# A minibinder against dihydroneopterin aldolase

The target was 7,8-dihydroneopterin aldolase, a folate biosynthesis enzyme, from Eisenbacteria bacterium. The site was mostly loops, mixing exposed hydrophobic side chains and backbone with charged residues. The binder was a helical protein of 92 residues.

Target sequence: MDRMSLVNMVLFPRLGVTEWEKEGVNKVALDLDLYLDMEAAAREDRMSATVDYSEVYTRVQEVSKVRKYHLIESLTHDIVQTVFESFPQVVRVVARLRKKNLPFDANLDHVEVSLDRSR

Starting binder: MSKKEKRESVIRQIFQIVVKHAKIKDKEIQEKGFKRYLALLDEIFTEAKSPKIKEKYAYDVLDLLIDNFKIKSKKDKEKLEKLLLKLAKLYN

A model of the two together, with the target as the first chain:
């Protein structure tokens, strides 16, 4: 199945449950895989036959700012839901959201949440 | 003063405004908070791809600081904006 990916999309969401986890700034990075049939768009060279990745980018940025999230899982869930609601051609989404700056001393590069959802 | 020392000085000034509004009095917790701010802001501005993106991220950070710490002082908001833009330029 054909796929369009937005890779390493930086977001500044309202996250966290402690004062220092909330620290005023939260940065995460998102990989977003959108599964859709691209045959018509590829053959016909028409924008109307594909998903506009700039619109996807904008919608995801808006979701990250609309409310406070206590869990990165919840933010990732809402990202997946907004993609399905806004882009009917997309039949499956894989969203991988990473956070490097952790609220504890950890010898690891980042924490990642991965949601894989089909319509 | 090296760029690294200038960056740290600006981050400490940003943190001092944040602490004023965060109501945290424990000095050990404050210092741990500063070290986290230092690491996080360094990551943000190091990873930004261009001067224009660095400036955009400075405004994203500003908005979060104002919202999360409920900063009402216009003077403090203006100081934060200037400090964040100055910090962004130190990574160019």
């Amino acid at each position: 199945m054909d796929r369009m990916s937005l890779v390493n999309m930086v977001l500044f969401p309202r996250l966290g449950v402690t004062e220092w986890e909330k620290e005023g700034v939260n940065k995460v990075a998102l990989d977003l895989d959108l599964y859709l049939d691209m045959e018509a768009a590829a053959r016909e060279d028409r924008m109307s036959a594909t998903v506009d990745y700039s619109e996807v980018y904008t919608r995801v940025q808006e979701v990250s700012k609309v409310r406070k999230y206590h869990l990165i899982e919840s933010l990732t869930h809402d990202i997946v839901q907004t993609v399905f609601e806004s882009f009917p051609q997309v039949v499956r989404v894989v969203a991988r959201l990473r956070k490097k700056n952790l609220p504890f001393d950890a010898n690891l590069d980042h924490v990642e949440v991965s949601l894989d959802r089909s319509r | 003063m090296s760029k690294k020392e200038k960056r740290e000085s600006v981050i400490r000034q940003i943190f001092q405004i944040v602490v004023k509004h965060a109501k945290i009095k424990d000095k050990e917790i404050q210092e741990k908070g500063f070290k986290r701010y230092l690491a996080l802001l360094d990551e943000i501005f190091t990873e930004a791809k261009s001067p224009k993106i660095k400036e955009k991220y400075a405004y994203d950070v500003l908005d979060l600081l104002i919202d999360n710490f409920k900063i009402k002082s216009k003077k403090d908001k203006e100081k934060l904006e200037k400090l964040l833009l100055k910090l962004a330029k130190l990574y160019n």

Binder helices 2 and 3 lay across the target's Phe12, Gly24 and Val25, with the target's Glu23 and Lys27 nearby. Every structure and binding outcome here was computed, and none was measured. Each mutant was built on, and compared with, the best binder so far, called the baseline.

## Helix 3 near the target's Phe12

The model suggested that asparagine in place of Asp60 raised affinity. The aspartate had touched the target's Phe12 and formed a salt bridge with its Lys65. Asparagine kept only the Phe12 contact, while the binder's Arg36 and Glu43 gained packing against the target's Glu23 and Lys27. A neutral amide may be easier to bury beside an aromatic ring than a charge. This mutant became the baseline.

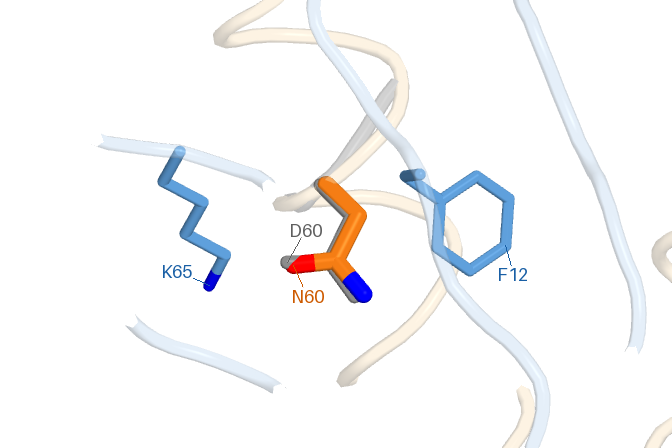
Asparagine in place of Asp60 near the target's Phe12 and Lys65, with the old side chain gray, the new one orange and target residues blue. Throughout, dashed lines are the polar contacts of just the one model drawn; some don't hold up in repeat predictions, and the text doesn't count them.

Proline in place of Asn60, together with glutamine in place of Leu65, was a large predicted loss for binding. Proline still touched the target's Phe12, but glutamine reached only its Val25, where leucine had also covered Gly24. The binder's Tyr37 lost a hydrogen bond too. Proline can distort a helix and glutamine is more polar than leucine, so either could have been responsible.

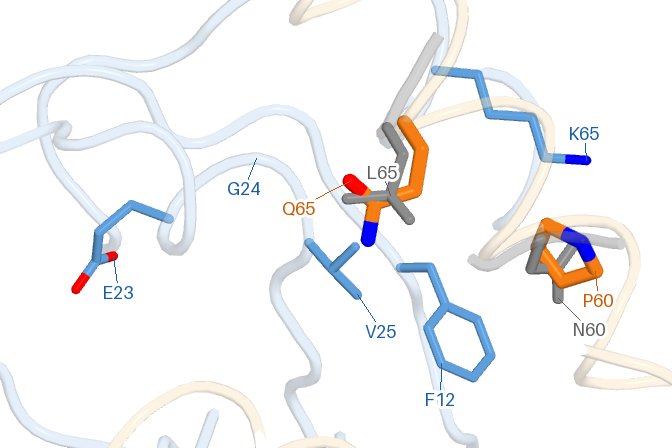
Proline in place of Asn60 and glutamine in place of Leu65, with the target's Phe12, Gly24, Val25 and Lys65.

## The middle of the interface and its borders

With methionine in place of Leu40, the binder was predicted to hold more loosely than the baseline. Both side chains rested on the target's Val25 and Asn101, but the binder's Arg36 lost its salt bridge to the target's Glu23 and its hydrogen bond to Asn101. Branched leucine may have set this region more precisely than flexible methionine.

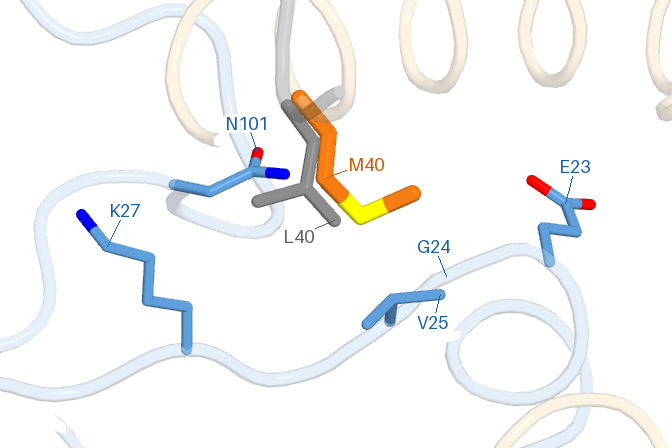
Methionine in place of Leu40, near the target's Glu23, Val25 and Asn101.

Histidine in place of Glu43, combined with phenylalanine in place of Leu64, sharply weakened predicted binding. The model could no longer place the binder reliably. The glutamate had paired with the target's Lys27, and the leucine had lain against its Phe12, Arg14 and Val25. This mutant alone could not separate the lost charge from the added bulk.

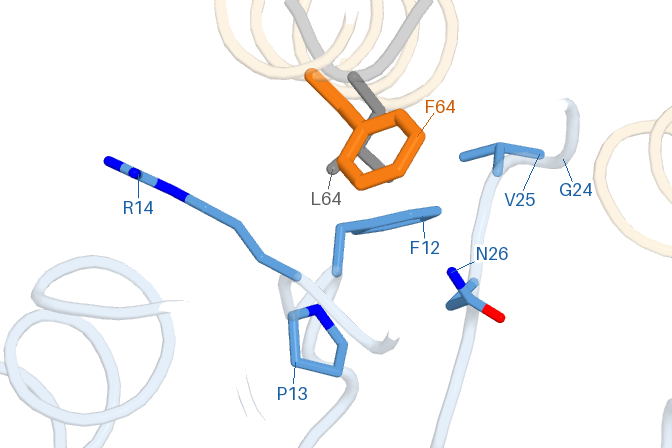
Phenylalanine in place of Leu64, with the target's Phe12, Arg14, Val25 and Asn26.

A binder carrying leucine in place of Tyr37 and phenylalanine in place of Tyr57 underperformed the baseline in the model. Phenylalanine preserved the packing on the target's Val10 and Phe12. Leucine made no lasting contact, whereas Tyr37 had leaned on the target's Glu23 and hydrogen-bonded to its backbone. That pointed toward position 37, though the mutations were not tested separately.

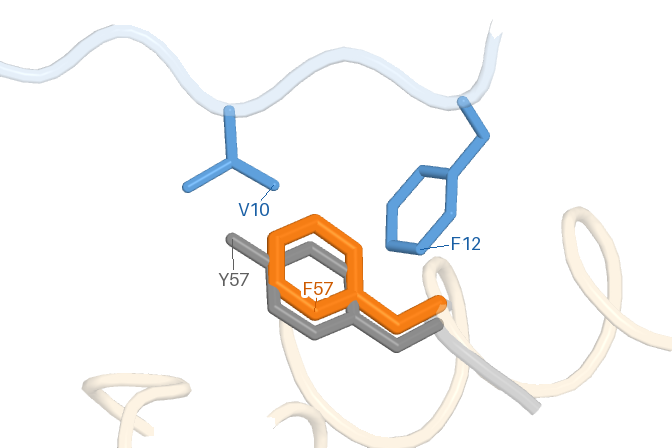
Phenylalanine in place of Tyr57, beside the target's Val10 and Phe12.

The model suggested that phenylalanine in place of Leu64, now on its own, left affinity far lower. Again no dependable bound structure emerged, so this mutation was enough to cause such a drop without the histidine. The space among the target's Phe12, Arg14 and Val25 was probably too tight for a ring.

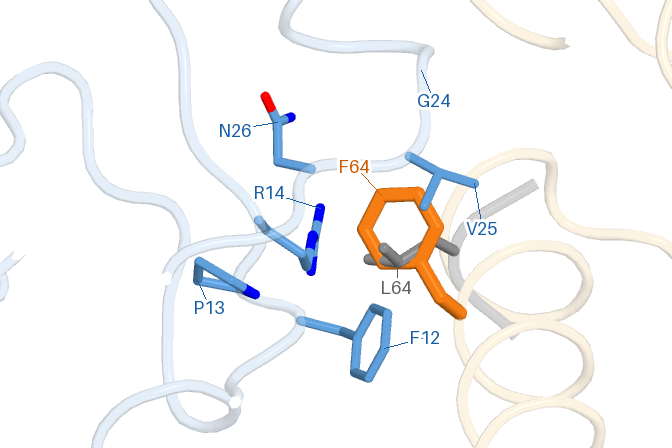
Phenylalanine in place of Leu64 as a single mutation, among the target's Phe12, Arg14 and Val25.

## Helix 2, from the target's Glu23 to its Lys27

Threonine in place of Arg36, with leucine in place of Tyr37, was a predicted loss for binding. Arginine had formed a salt bridge with the target's Glu23 and hydrogen bonds to its Asn101 and the backbone of Leu102. Threonine only grazed Asn101, and leucine again found no stable partner. The shorter side chains apparently could not span the gap.

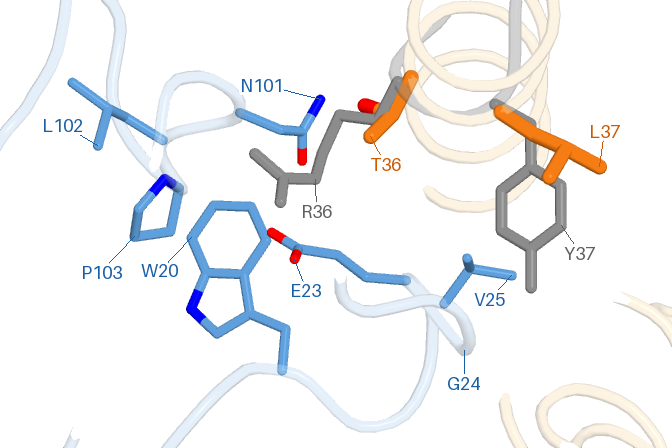
Threonine in place of Arg36 and leucine in place of Tyr37, with the target's Glu23, Asn101 and Leu102.

With lysine in place of Ile44, predicted binding was far looser, and the binder's placement became uncertain. Isoleucine had nestled against the target's Phe12 and Lys27. Lysine likely brought a positive charge into a greasy spot that already had one next door.

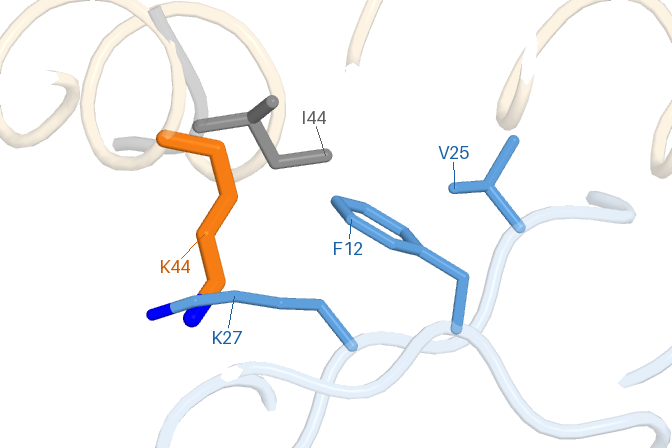
Lysine in place of Ile44, overlaid on the baseline's pose, with the target's Phe12, Val25 and Lys27.

Phenylalanine in place of Leu40, alongside glutamine in place of Asn68, greatly weakened binding in the model. The ring left the target's Asn101 and reached its Phe12, Val25, Asn26 and Lys27. Glutamine lost asparagine's hydrogen bond to the target's Gly24 backbone, and the binder's Arg36 let go of the target's Glu23. Either larger side chain may have shifted the fit, and touching more residues did not compensate.

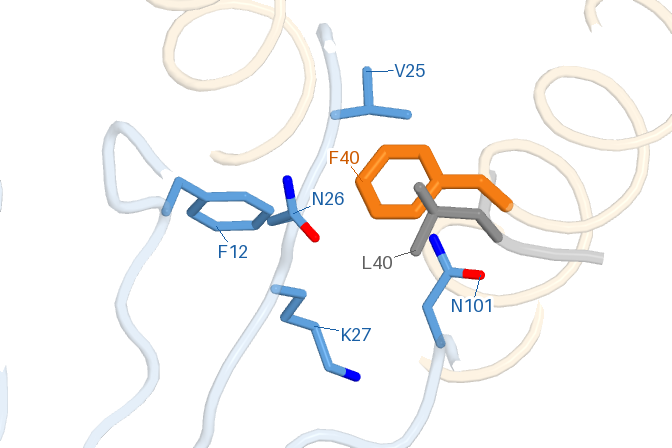
Phenylalanine in place of Leu40, with the target's Phe12, Val25, Asn26, Lys27 and Asn101.

The mutant with lysine in place of Glu43 and alanine in place of Leu65 was predicted to fall far short of the baseline. It had no convincing docked position. Glutamate had met the target's Lys27 and Lys100, which would be expected to repel a lysine, while alanine offered much less cover for the target's Gly24 and Val25. Both could have contributed.

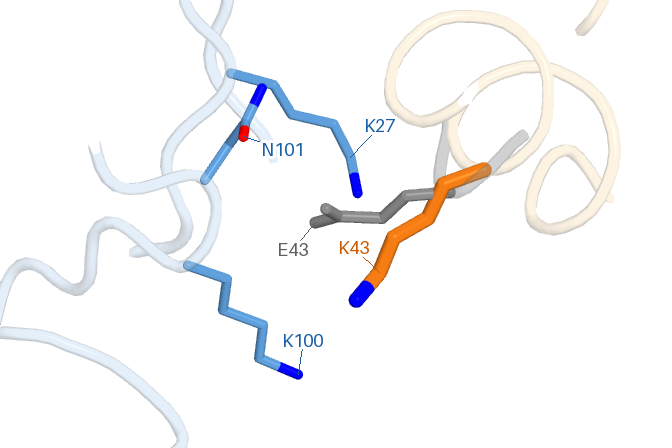
Lysine in place of Glu43, near the target's Lys27 and Lys100.

## Around the target's Gly24

The model suggested that phenylalanine in place of Leu65 lowered affinity. The ring kept the target's Val25 but lost Gly24, and the binder's Arg36 lost its hold on the target's Glu23 and Leu102. New contacts from the binder's Phe15 and Ile24 to the target's Trp20 did not make up for this. Shape seemed to matter here as well as hydrophobicity.

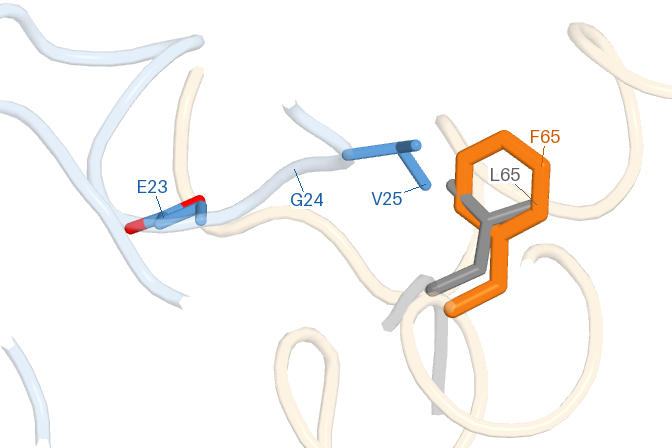
Phenylalanine in place of Leu65, beside the target's Glu23, Gly24 and Val25.

Asparagine in place of both Arg36 and Tyr37 was a computed loss for binding. The new residues merely brushed the target's Lys22, Val25 and Asn101, and the bonds to its Glu23 were gone. The binder's Leu65 and Phe69 also came off the target's Gly24. Polarity without reach appeared insufficient.

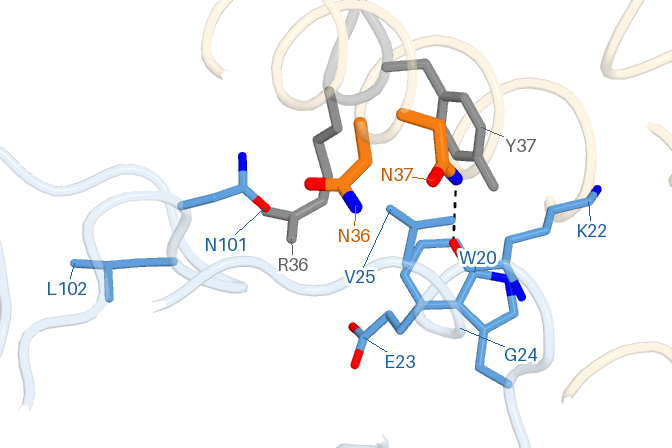
Asparagine in place of Arg36 and Tyr37, with the target's Lys22, Glu23, Val25 and Asn101.

With aspartate in place of Asn68, the prediction was a looser complex. Aspartate retained the hydrogen bond to the target's Gly24 backbone and added a salt bridge with its Arg14, but the binder's Arg36 lost its bridge to the target's Glu23. One ion pair was traded for another, and the contacts did not clearly explain the decline.

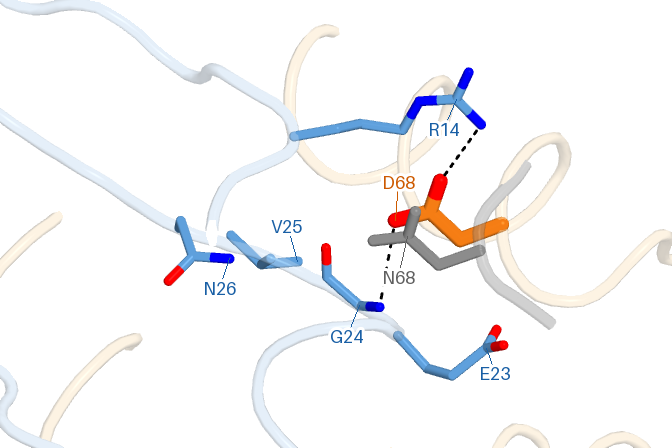
Aspartate in place of Asn68, near the target's Arg14, Gly24 and Asn26.

Asparagine in place of Leu65 weakened predicted binding. It hardly reached the target's Gly24 and Val25, and the binder's Arg36 again parted from the target's Glu23. Since a larger ring had also fared worse, leucine probably had the right size and character for this patch.

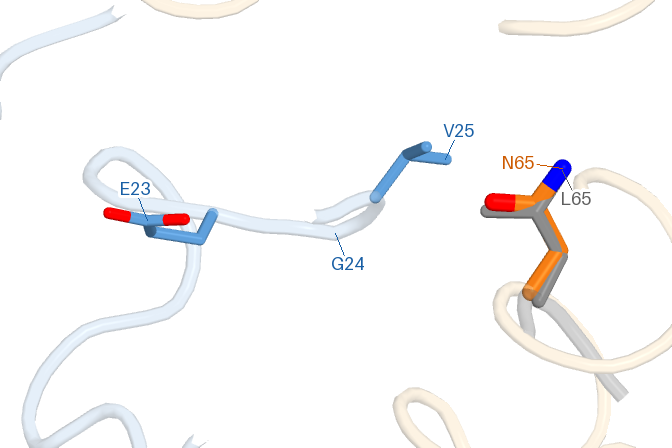
Asparagine in place of Leu65, with the target's Glu23, Gly24 and Val25.

A binder carrying lysine in place of Tyr37 trailed the baseline in predicted binding. Lysine reproduced both the packing on the target's Glu23 and the backbone hydrogen bond, although the binder's Glu47 lost a salt bridge to the target's Lys100. The local contacts gave no clear reason, but tyrosine's rigid ring may have held the arrangement more firmly.

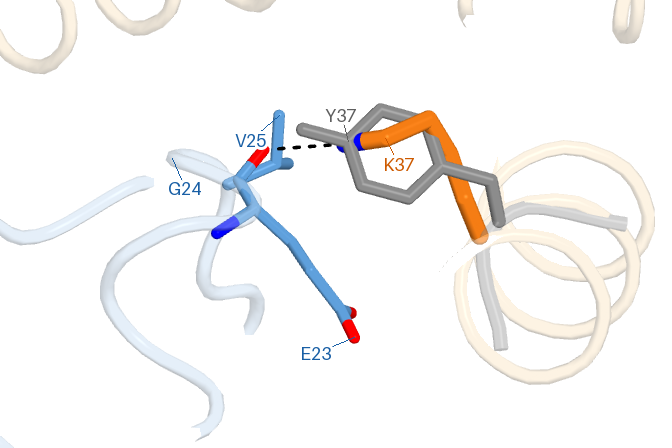
Lysine in place of Tyr37, next to the target's Glu23, Gly24 and Val25.

## Helix 3 along the target's Arg14 loop

The model suggested that asparagine in place of Leu64, with lysine in place of Glu81, raised affinity. Where leucine had only packed, asparagine hydrogen-bonded to the backbone of the target's Phe12, Pro13 and Asn26. The binder's Asn60 gained a hydrogen bond to the target's Lys65, and its Glu43 a salt bridge to the target's Lys100.

A compact amide can satisfy exposed loop backbone as leucine and phenylalanine cannot, which plausibly explained the gain. Position 81, on helix 4, made no lasting target contact before or after, but neither mutation was tested alone. Both were carried into the new baseline.

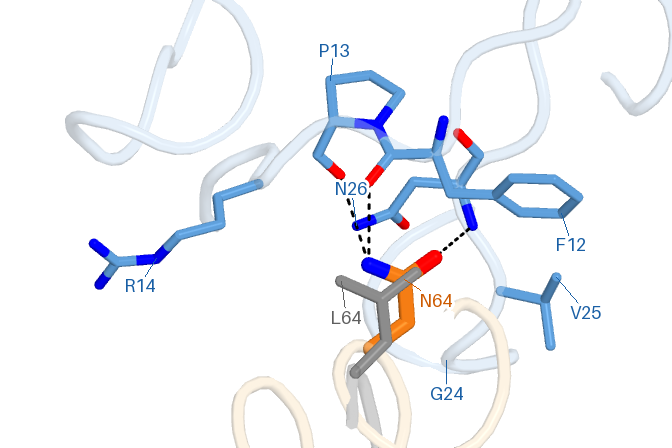
Asparagine in place of Leu64, with the target's Phe12, Pro13 and Asn26.

Tyrosine in place of Asp67 was a predicted loss for binding. Salt bridges to the target's Arg14 and Lys68 gave way to simple packing, and the binder's Asn64 and Asn68 each lost an interaction with the target's Asn26. The binder's Asp63 picked up the target's Arg14, but this positive edge still seemed to prefer an acid at position 67.

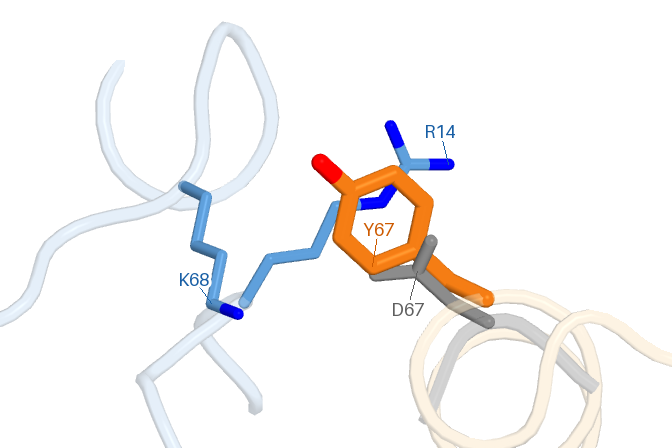
Tyrosine in place of Asp67, between the target's Arg14 and Lys68.

## The interface as a whole

The best design carried asparagine in place of Asp60, asparagine in place of Leu64 and lysine in place of Glu81. It was predicted to bind far better than the starting binder, with a confidently modelled interface.

Final binder: MSKKEKRESVIRQIFQIVVKHAKIKDKEIQEKGFKRYLALLDEIFTEAKSPKIKEKYAYNVLDNLIDNFKIKSKKDKEKLKKLLLKLAKLYN

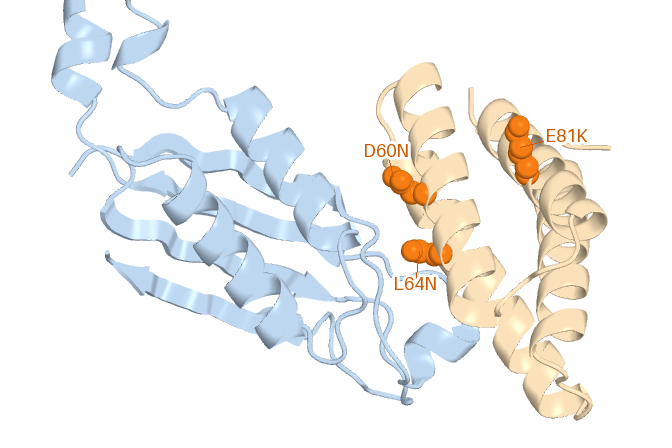
The final complex, with the target pale blue, the binder pale orange and side chains that differ from the start as orange spheres.

The predictions favored a closely fitted hydrophobic center. The binder's Leu40, Ile44, Tyr57, Val61 and Leu65 covered the target's Phe12, Gly24, Val25 and their neighbors. Leucine was preferred to every replacement tried at positions 40 and 65.

Beside that center, the model favored small neutral amides: binder Asn60 by the target's Phe12 and Lys65, Asn64 against the loop backbones, and Asn68 at the target's Gly24. At the rim it favored the long reach of binder Arg36 and Tyr37 toward the target's Glu23. It also favored acids facing positive charge, with binder Glu43 and Glu47 at the target's Lys27, and Asp67 at its Arg14 and Lys68.

The predictions argued against a bulky ring at binder position 64 or 65, lysine facing the target's Lys27, and shortening the side chains at binder positions 36 and 37 together.